The target was an ABM domain-containing protein from Alteromonadales, possibly represented here by a single domain. The site lay across a helical stretch, a neighbouring strand and nearby loops, and the binder was a nanobody of 115 residues.

Target sequence: MITVLFRWDIKPQYEQAFKEGWSEIIHRNIEKYGALGSRLHKTHDNQWISYSQWSSEQHYKNAQNCQDKHEQARIKMVTAIQKSYEPIIMVPMLDHLLASETSIPQLLP

Starting nanobody: QVQLVESGGALVQPGGSLRLSCAASGFISRIKFMRWYRQAPGKEREWVAGMLLDSGATSYEDSVKGRFTISRDDARNTVYLQMNSLKPEDTAVYYCNVLLGNEYWGQGTQVTVSS

Co-folded model of the target and the binder:
Amino acid sequence: MITVLFRWDIKPQYEQAFKEGWSEIIHRNIEKYGALGSRLHKTHDNQWISYSQWSSEQHYKNAQNCQDKHEQARIKMVTAIQKSYEPIIMVPMLDHLLASETSIPQLLP
Amino acid sequence: QVQLVESGGALVQPGGSLRLSCAASGFISRIKFMRWYRQAPGKEREWVAGMLLDSGATSYEDSVKGRFTISRDDARNTVYLQMNSLKPEDTAVYYCNVLLGNEYWGQGTQVTVSS
């Protein structure tokens, strides 16, 4: 299992489009590419950070290199992006997260 | 580093057509997204249209859909915005924009739709 951190600066007037596009991509990654879920966060200075879990680095690479037909979701996301940072690939070393029944509810925009 | 130069802005009558150009210089093969924005007097800059350069897929803001078309000429490193059925509310400075980590903007080109 690996974790990938993405970070963006997002234009405030397009935050809803970003959330919609991001959610569509995440659902597809879970359905087809071995993604294990993701959480999206916003800072007070309008930076957006996702924390995503993957079955393996190969599953992550396959999702990044696919030629899927999610272009409209991708466009929704990129319309909102002011700056895109290099992703950080991480390996979990210790885990003290709570069990799934205490998980943050999935929010729909 | 990328530099963008827009051209083709003019005064046109309502119902007219105009084609804007955005010529890019620098490393073009790294550019994944090309976007058009516009800014009317006293308003914030708003997204108009975008193209994914890897697939050619496009999307348009609702008020321009069916009237505006993005196309490209890879040999000339140029993206176009064909604007048809122009309306007075399309009057703005039009900017092309690319995302390559950071945003890069052109200087803008003025479009005026008036009788």

Every structure and outcome described here came from computational prediction and assessment of the interface, and none was measured. Residues are numbered sequentially along each chain, without an antibody numbering scheme.

In the starting model, the nanobody's CDR2 lay along the target helix bearing Glu71, Arg74 and Ile75, while CDR1 reached Val78. Framework residues Tyr37 and Trp47 met the target's Lys11, Tyr14 and Thr79, and CDR3 ran beside the strand from Gln82 to Ser84. Each mutant carried two changes in the nanobody and was compared with the parent sequence, meaning the best design up to that point.

The first mutant changed serine 55 to histidine and glycine 101 to histidine, and predicted affinity was greatly reduced. Ser55 in CDR2 had rested against the target's Glu71, and Gly101 in CDR3 had formed a backbone-to-backbone hydrogen bond with the target's Ser84. The mutant could not be placed with confidence, so crowding by either ring remained a conjecture. The parent sequence was kept.

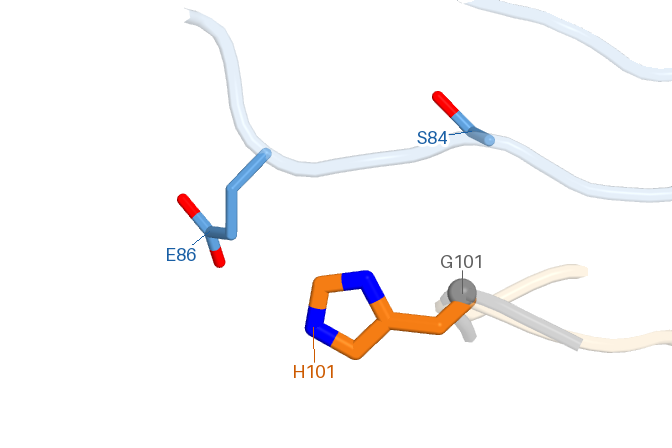
Glycine 101 to histidine is shown near target Ser84 and Glu86, with the old side chain in gray, the new one in orange and target residues in blue. Here and below, any dashes link polar atoms that lie close in one sampled model; a bond that most other predictions lack is treated as absent in the text.

With leucine 52 to proline and glycine 101 to arginine, the model suggested that the nanobody might well bind less tightly. Leu52 in CDR2 had lain against the target's Glu71, Arg74 and Ile75. Proline restricts the backbone and arginine adds length and charge, but no reliable complex emerged to show which mattered. Neither change was retained.

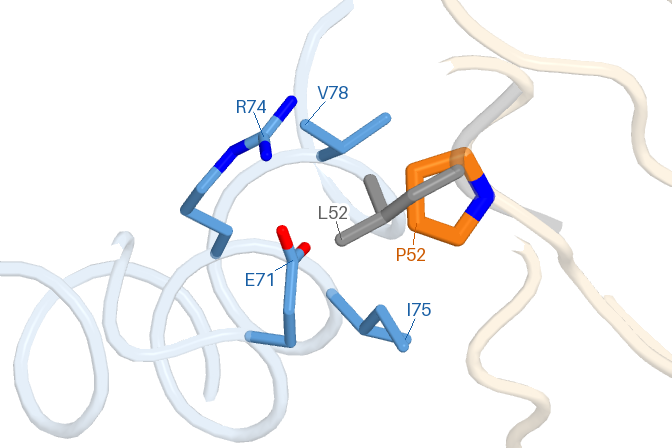
Leucine 52 to proline is shown with target Glu71, Arg74, Ile75 and Val78.

Given glycine 101 to threonine and glutamate 103 to asparagine, the nanobody was expected to bind much worse. Glu103 in CDR3 had made a salt bridge with the target's Lys11 and touched Gln82. Neutral asparagine could not supply that charge pairing, and threonine put a branched side chain at the backbone contact with the target strand. The binding arrangement was uncertain, and the mutant was dropped.

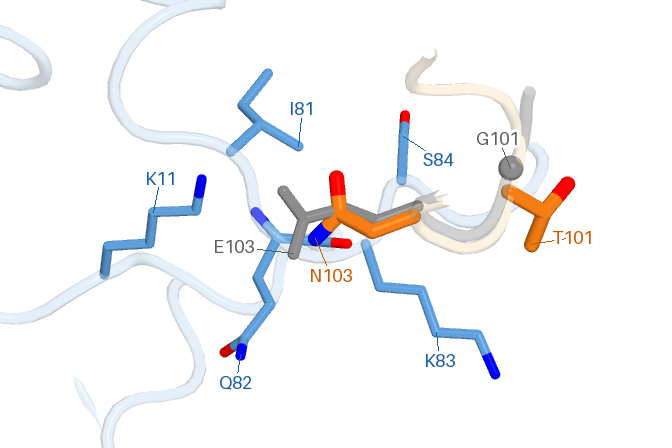
Glycine 101 to threonine and glutamate 103 to asparagine are overlaid on the parent's pose, near target Lys11, Gln82 and Ser84.

Changing leucine 52 to phenylalanine and asparagine 102 to glycine was predicted to weaken binding. A rigid ring replaced the leucine facing the target helix, while CDR3 lost the side chain that had leaned on the target's Lys83. The new contacts could not be established, and the parent sequence stood.

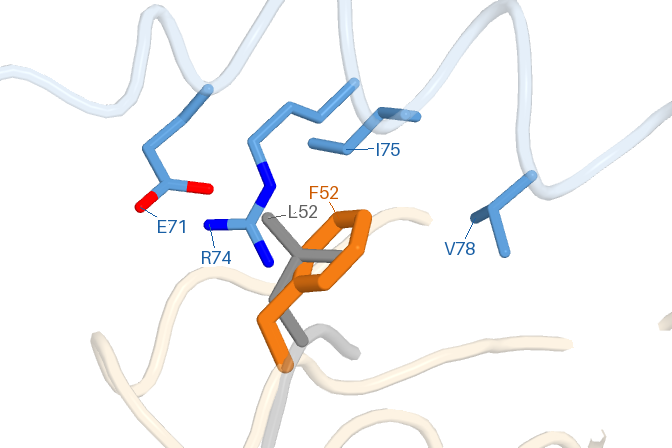
Leucine 52 to phenylalanine is shown with target Glu71, Arg74, Ile75 and Val78.

Predicted affinity after leucine 52 to serine and serine 55 to threonine was improved. Ser52 gave up the leucine's packing and instead hydrogen-bonded to the target's Glu71, against which Thr55 rested as the serine had. In CDR1, Phe33 gained contact with the target's Arg74, and Arg35 with Val78. A small hydroxyl side chain plausibly suited the acidic Glu71 and let neighbouring residues settle against the helix, though the two changes could not be judged separately. This mutant became the parent sequence.

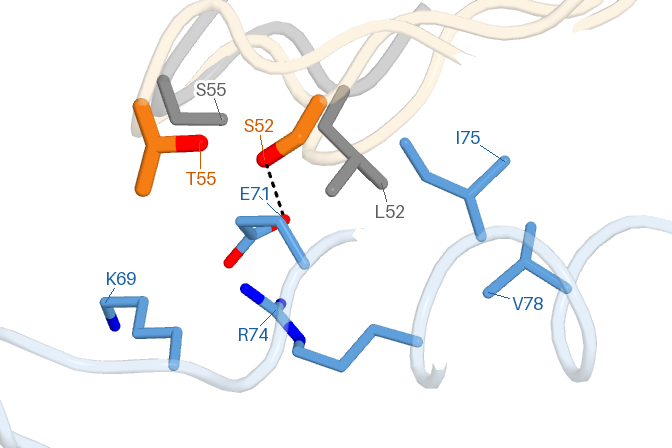
Leucine 52 to serine and serine 55 to threonine are shown near target Glu71, Arg74 and Ile75.

A mutant with serine 52 to threonine and asparagine 102 to glutamate seemed likely, in the model, to bind less tightly. Thr52 touched the target's Ile75 in place of bonding to Glu71, and the nanobody's Phe33 lost its own contact with Ile75. Glu102 lay against the target's Lys83 as asparagine had, without forming a salt bridge. The extra methyl group at position 52 may have turned the hydroxyl away from its partner. Both changes were discarded.

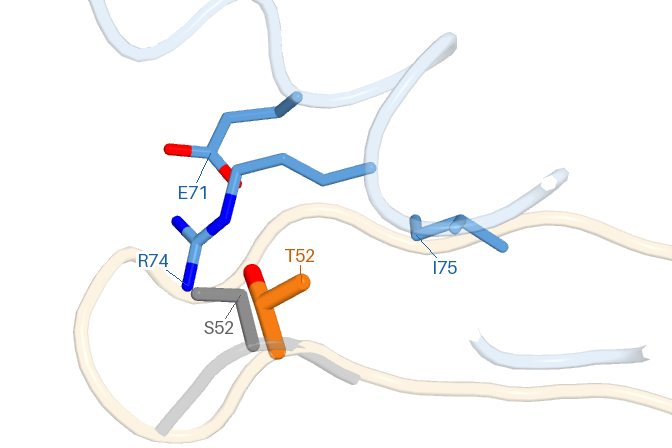
Serine 52 to threonine is shown with target Glu71, Arg74 and Ile75.

When alanine 57 to threonine was combined with glycine 101 to arginine, the nanobody was expected to bind far worse. Ala57 in CDR2 had sat against the target's Glu71, and Gly101 against the backbone of the target strand. Both positions gained bulk, but the modelled complex was too uncertain to locate any clash. The parent sequence remained.

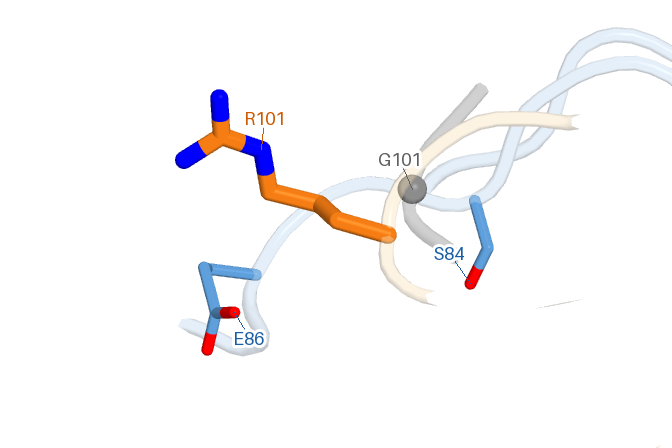
Glycine 101 to arginine is overlaid on the parent's pose, near target Ser84 and Glu86.

Phenylalanine 33 to methionine, together with serine 59 to glycine, was computed to weaken binding. Met33 kept the ring's contacts with the target's Ile75 and Val78 but not with Arg74. In CDR2, Ser59 had packed against the target's Ile75, whereas glycine only grazed it and Gln72. The nanobody's Trp47 also exchanged packing with Tyr14 for packing with Ile75. Thinner coverage of the helix was a plausible cause, and the mutant was set aside.

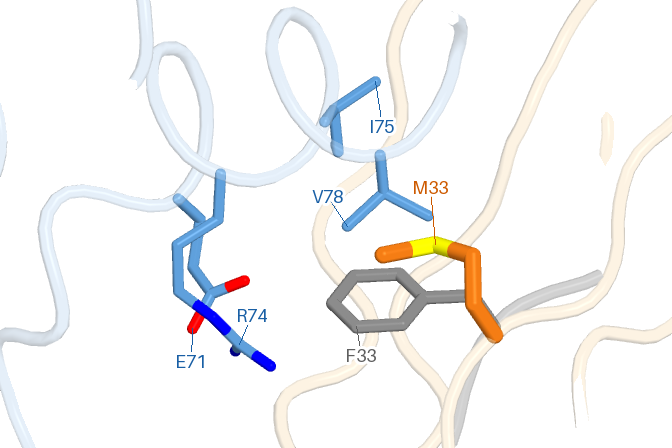
Phenylalanine 33 to methionine is shown with target Glu71, Arg74, Ile75 and Val78.

After serine 52 to phenylalanine and asparagine 102 to aspartate, predicted affinity fell sharply. The ring at position 52 had no hydroxyl to offer the target's Glu71. Aspartate might in principle have paired with the target's Lys83, but no trustworthy arrangement was found in which to examine this. Neither change was carried forward.

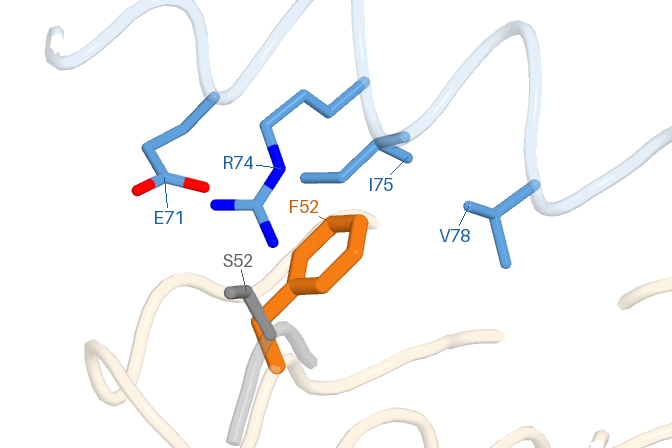
Serine 52 to phenylalanine is shown with target Glu71, Arg74, Ile75 and Val78.

The mutant bearing glycine 50 to tyrosine and glycine 101 to leucine appeared, by computation, to bind much less tightly. Gly50 in CDR2 had only brushed the target's Ile75, and Gly101 had bonded to Ser84 through its backbone. Either glycine may have occupied a space too tight for a large side chain, although the mutant's placement was unresolved. The parent sequence was retained.

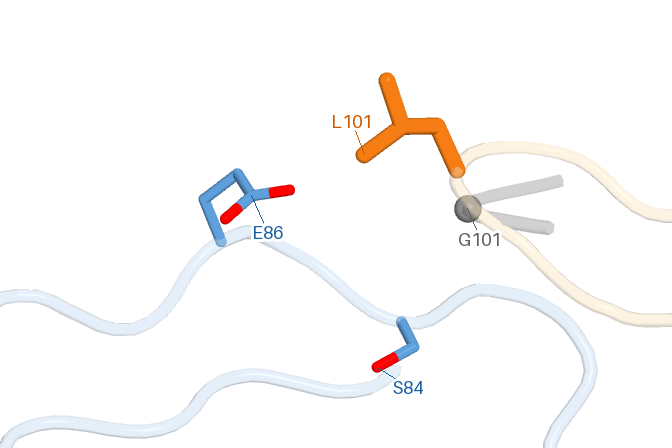
Glycine 101 to leucine is overlaid on the parent's pose, near target Ser84 and Glu86.

With threonine 55 to serine and glycine 101 to histidine, the nanobody was expected to bind considerably worse, and again no dependable complex was obtained. Serine at position 55 had been compatible with packing against the target's Glu71 in the starting design, so suspicion fell mainly on the histidine facing the target strand. The mutant was not kept.

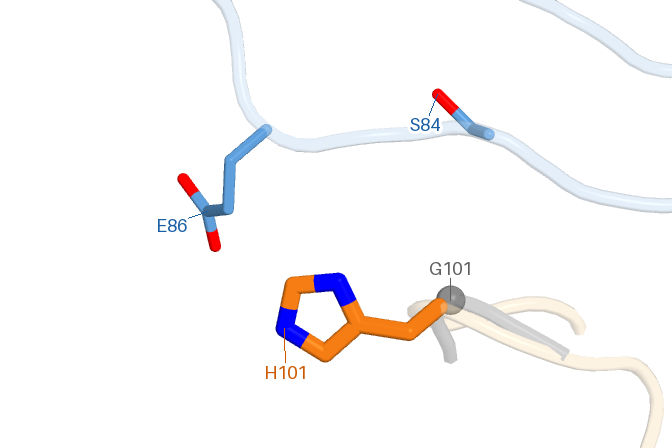
Glycine 101 to histidine is shown with target Ser84 and Glu86.

Changing phenylalanine 33 to tyrosine and arginine 35 to methionine was predicted to strengthen binding greatly. Tyr33 kept the packing on the target's Ile75 and Val78, left Arg74, and both touched and hydrogen-bonded to Glu71. Arg35 had bonded to the target backbone at Val78 and Ile81, but had also held a positive charge near the target's Lys11. Met35 gave up those bonds, removed the like-charge pairing and packed against Ile75 and Val78.

Elsewhere in the nanobody, Leu99 gained contact with the target's Val78, while Asp54 lost its salt bridge to Arg74. Relief of repulsion, better hydrophobic packing and the new bond to Glu71 probably outweighed the losses, though their shares were unknown. Both changes entered the parent sequence.

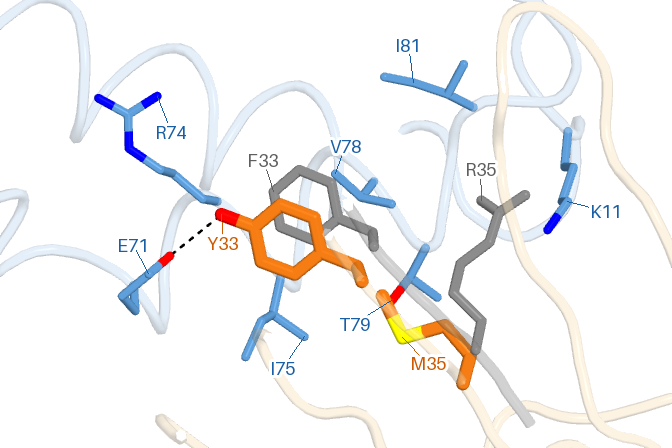
Phenylalanine 33 to tyrosine and arginine 35 to methionine are shown near target Lys11, Glu71, Ile75 and Val78.

Modelled affinity after glycine 101 to alanine and asparagine 102 to glycine was much reduced. Ala101 preserved the backbone hydrogen bond with the target's Ser84, but Gly102 scarcely reached Gln82 and Lys83, whereas asparagine had packed against the latter. That lost packing, or an altered preference in loop shape, could have been responsible. The parent sequence stood.

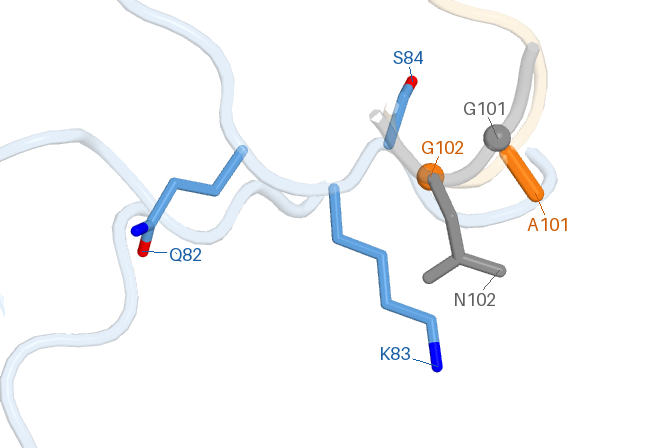
Glycine 101 to alanine and asparagine 102 to glycine are shown with target Gln82, Lys83 and Ser84.

Serine 52 to asparagine and threonine 58 to asparagine gave a mutant that, on prediction, might well bind far less tightly. Asn52 still hydrogen-bonded to the target's Glu71, but Asn58 in CDR2 lost the backbone bond that threonine had made to Gln72. The nanobody's Thr55 abandoned its bond and packing with Glu71 for contact with the target's Gln67, and Tyr33 no longer packed against Glu71. Keeping the bond at position 52 apparently did not suffice once the surrounding contacts were disturbed, and the mutant was dropped.

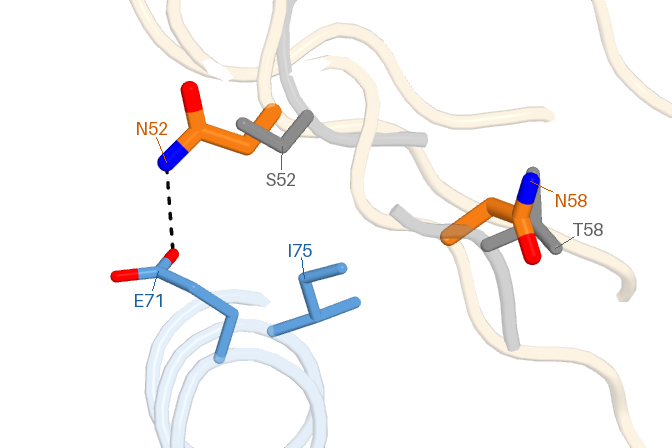
Serine 52 to asparagine and threonine 58 to asparagine are shown with target Glu71 and Ile75.

Given threonine 58 to glycine and leucine 99 to phenylalanine, the nanobody was expected to bind much worse. Gly58 kept the backbone bond to the target's Gln72. In CDR3, Leu99 had touched the target's Val78 and Ile81, whereas Phe99 left Val78 and lay along Ile81, Lys83 and Ser84. The nanobody's Asn102 lost contact with Lys83, and packing against Glu71 passed from Tyr33 to Ser52. The larger ring may have displaced its neighbours, or the glycine loosened CDR2. Neither change was kept.

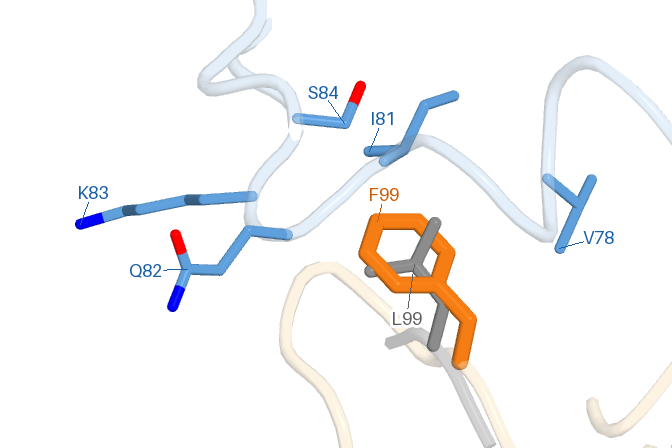
Leucine 99 to phenylalanine is shown with target Val78, Ile81, Lys83 and Ser84.

Reverting tyrosine 33 to phenylalanine and threonine 55 to serine was predicted to weaken binding. Phe33 still covered the target's Ile75 and Val78 but faced Arg74 instead of Glu71. Ser55 touched Glu71 without the hydrogen bond that Thr55 made in the parent sequence. The result was consistent with those bonds to the glutamate being useful, and the parent sequence was retained.

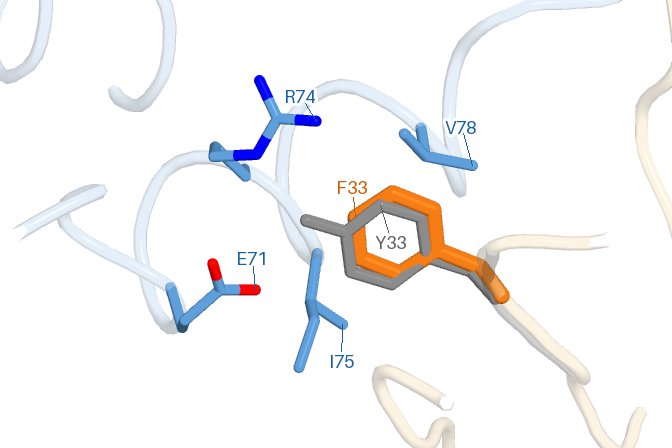
Tyrosine 33 to phenylalanine is shown with target Glu71, Arg74, Ile75 and Val78.

Predicted affinity after threonine 55 to isoleucine and serine 59 to proline was greatly reduced. Isoleucine lacked the hydroxyl for bonding to the target's Glu71. Proline constrained CDR2 and replaced a serine that, in the parent sequence, hydrogen-bonded to the target's Gln72 and packed against Ile75. No credible arrangement was found to confirm either explanation, and the mutant was discarded.

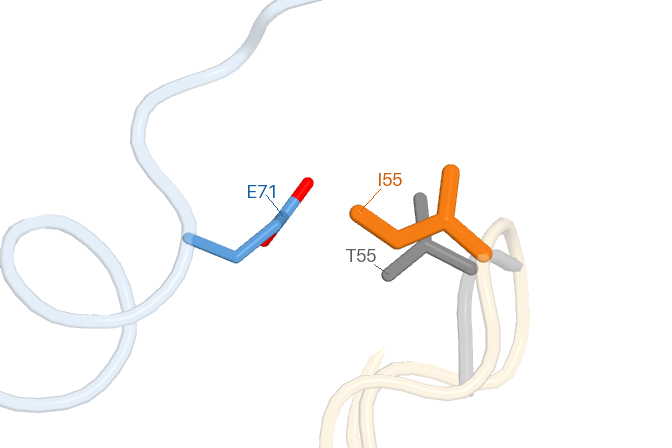
Threonine 55 to isoleucine is shown with target Glu71.

The best design overall therefore carried phenylalanine 33 to tyrosine, arginine 35 to methionine, leucine 52 to serine and serine 55 to threonine. It was predicted to bind far better than the starting nanobody, and its interface was modelled with confidence.

Final nanobody: QVQLVESGGALVQPGGSLRLSCAASGFISRIKYMMWYRQAPGKEREWVAGMSLDTGATSYEDSVKGRFTISRDDARNTVYLQMNSLKPEDTAVYYCNVLLGNEYWGQGTQVTVSS

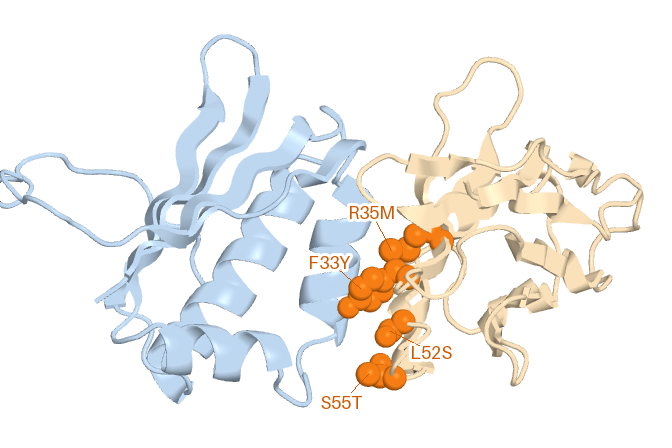
The whole final complex is shown with the target in pale blue, the nanobody in pale orange and the side chains that differ from the start as orange spheres.

On this target, the predictions favored a binder that surrounded Glu71 with hydroxyl groups, from Tyr33, Ser52 and Thr55, and covered Ile75 and Val78 with the ring of Tyr33 and the nonpolar Met35 and Leu99. The binder's Thr58 and Ser59 secured the target's Gln72, while its Tyr37 and Trp47, never varied, held Lys11, Tyr14 and Thr79. Along the target strand, the favored CDR3 used Gly101 for a backbone bond to Ser84 and Asn102 for packing against Lys83, with acidic Glu103 paired to Lys11.

The predictions argued against a positive charge near the target's Lys11, anything larger than serine at binder position 52, and the loss of hydroxyl groups around Glu71. Every mutant that replaced the binder's Gly101 or Asn102, or put proline in CDR2, was also predicted to bind worse. Because the changes always came in pairs, these preferences were inferred from recurring patterns, and none was established for a single residue alone.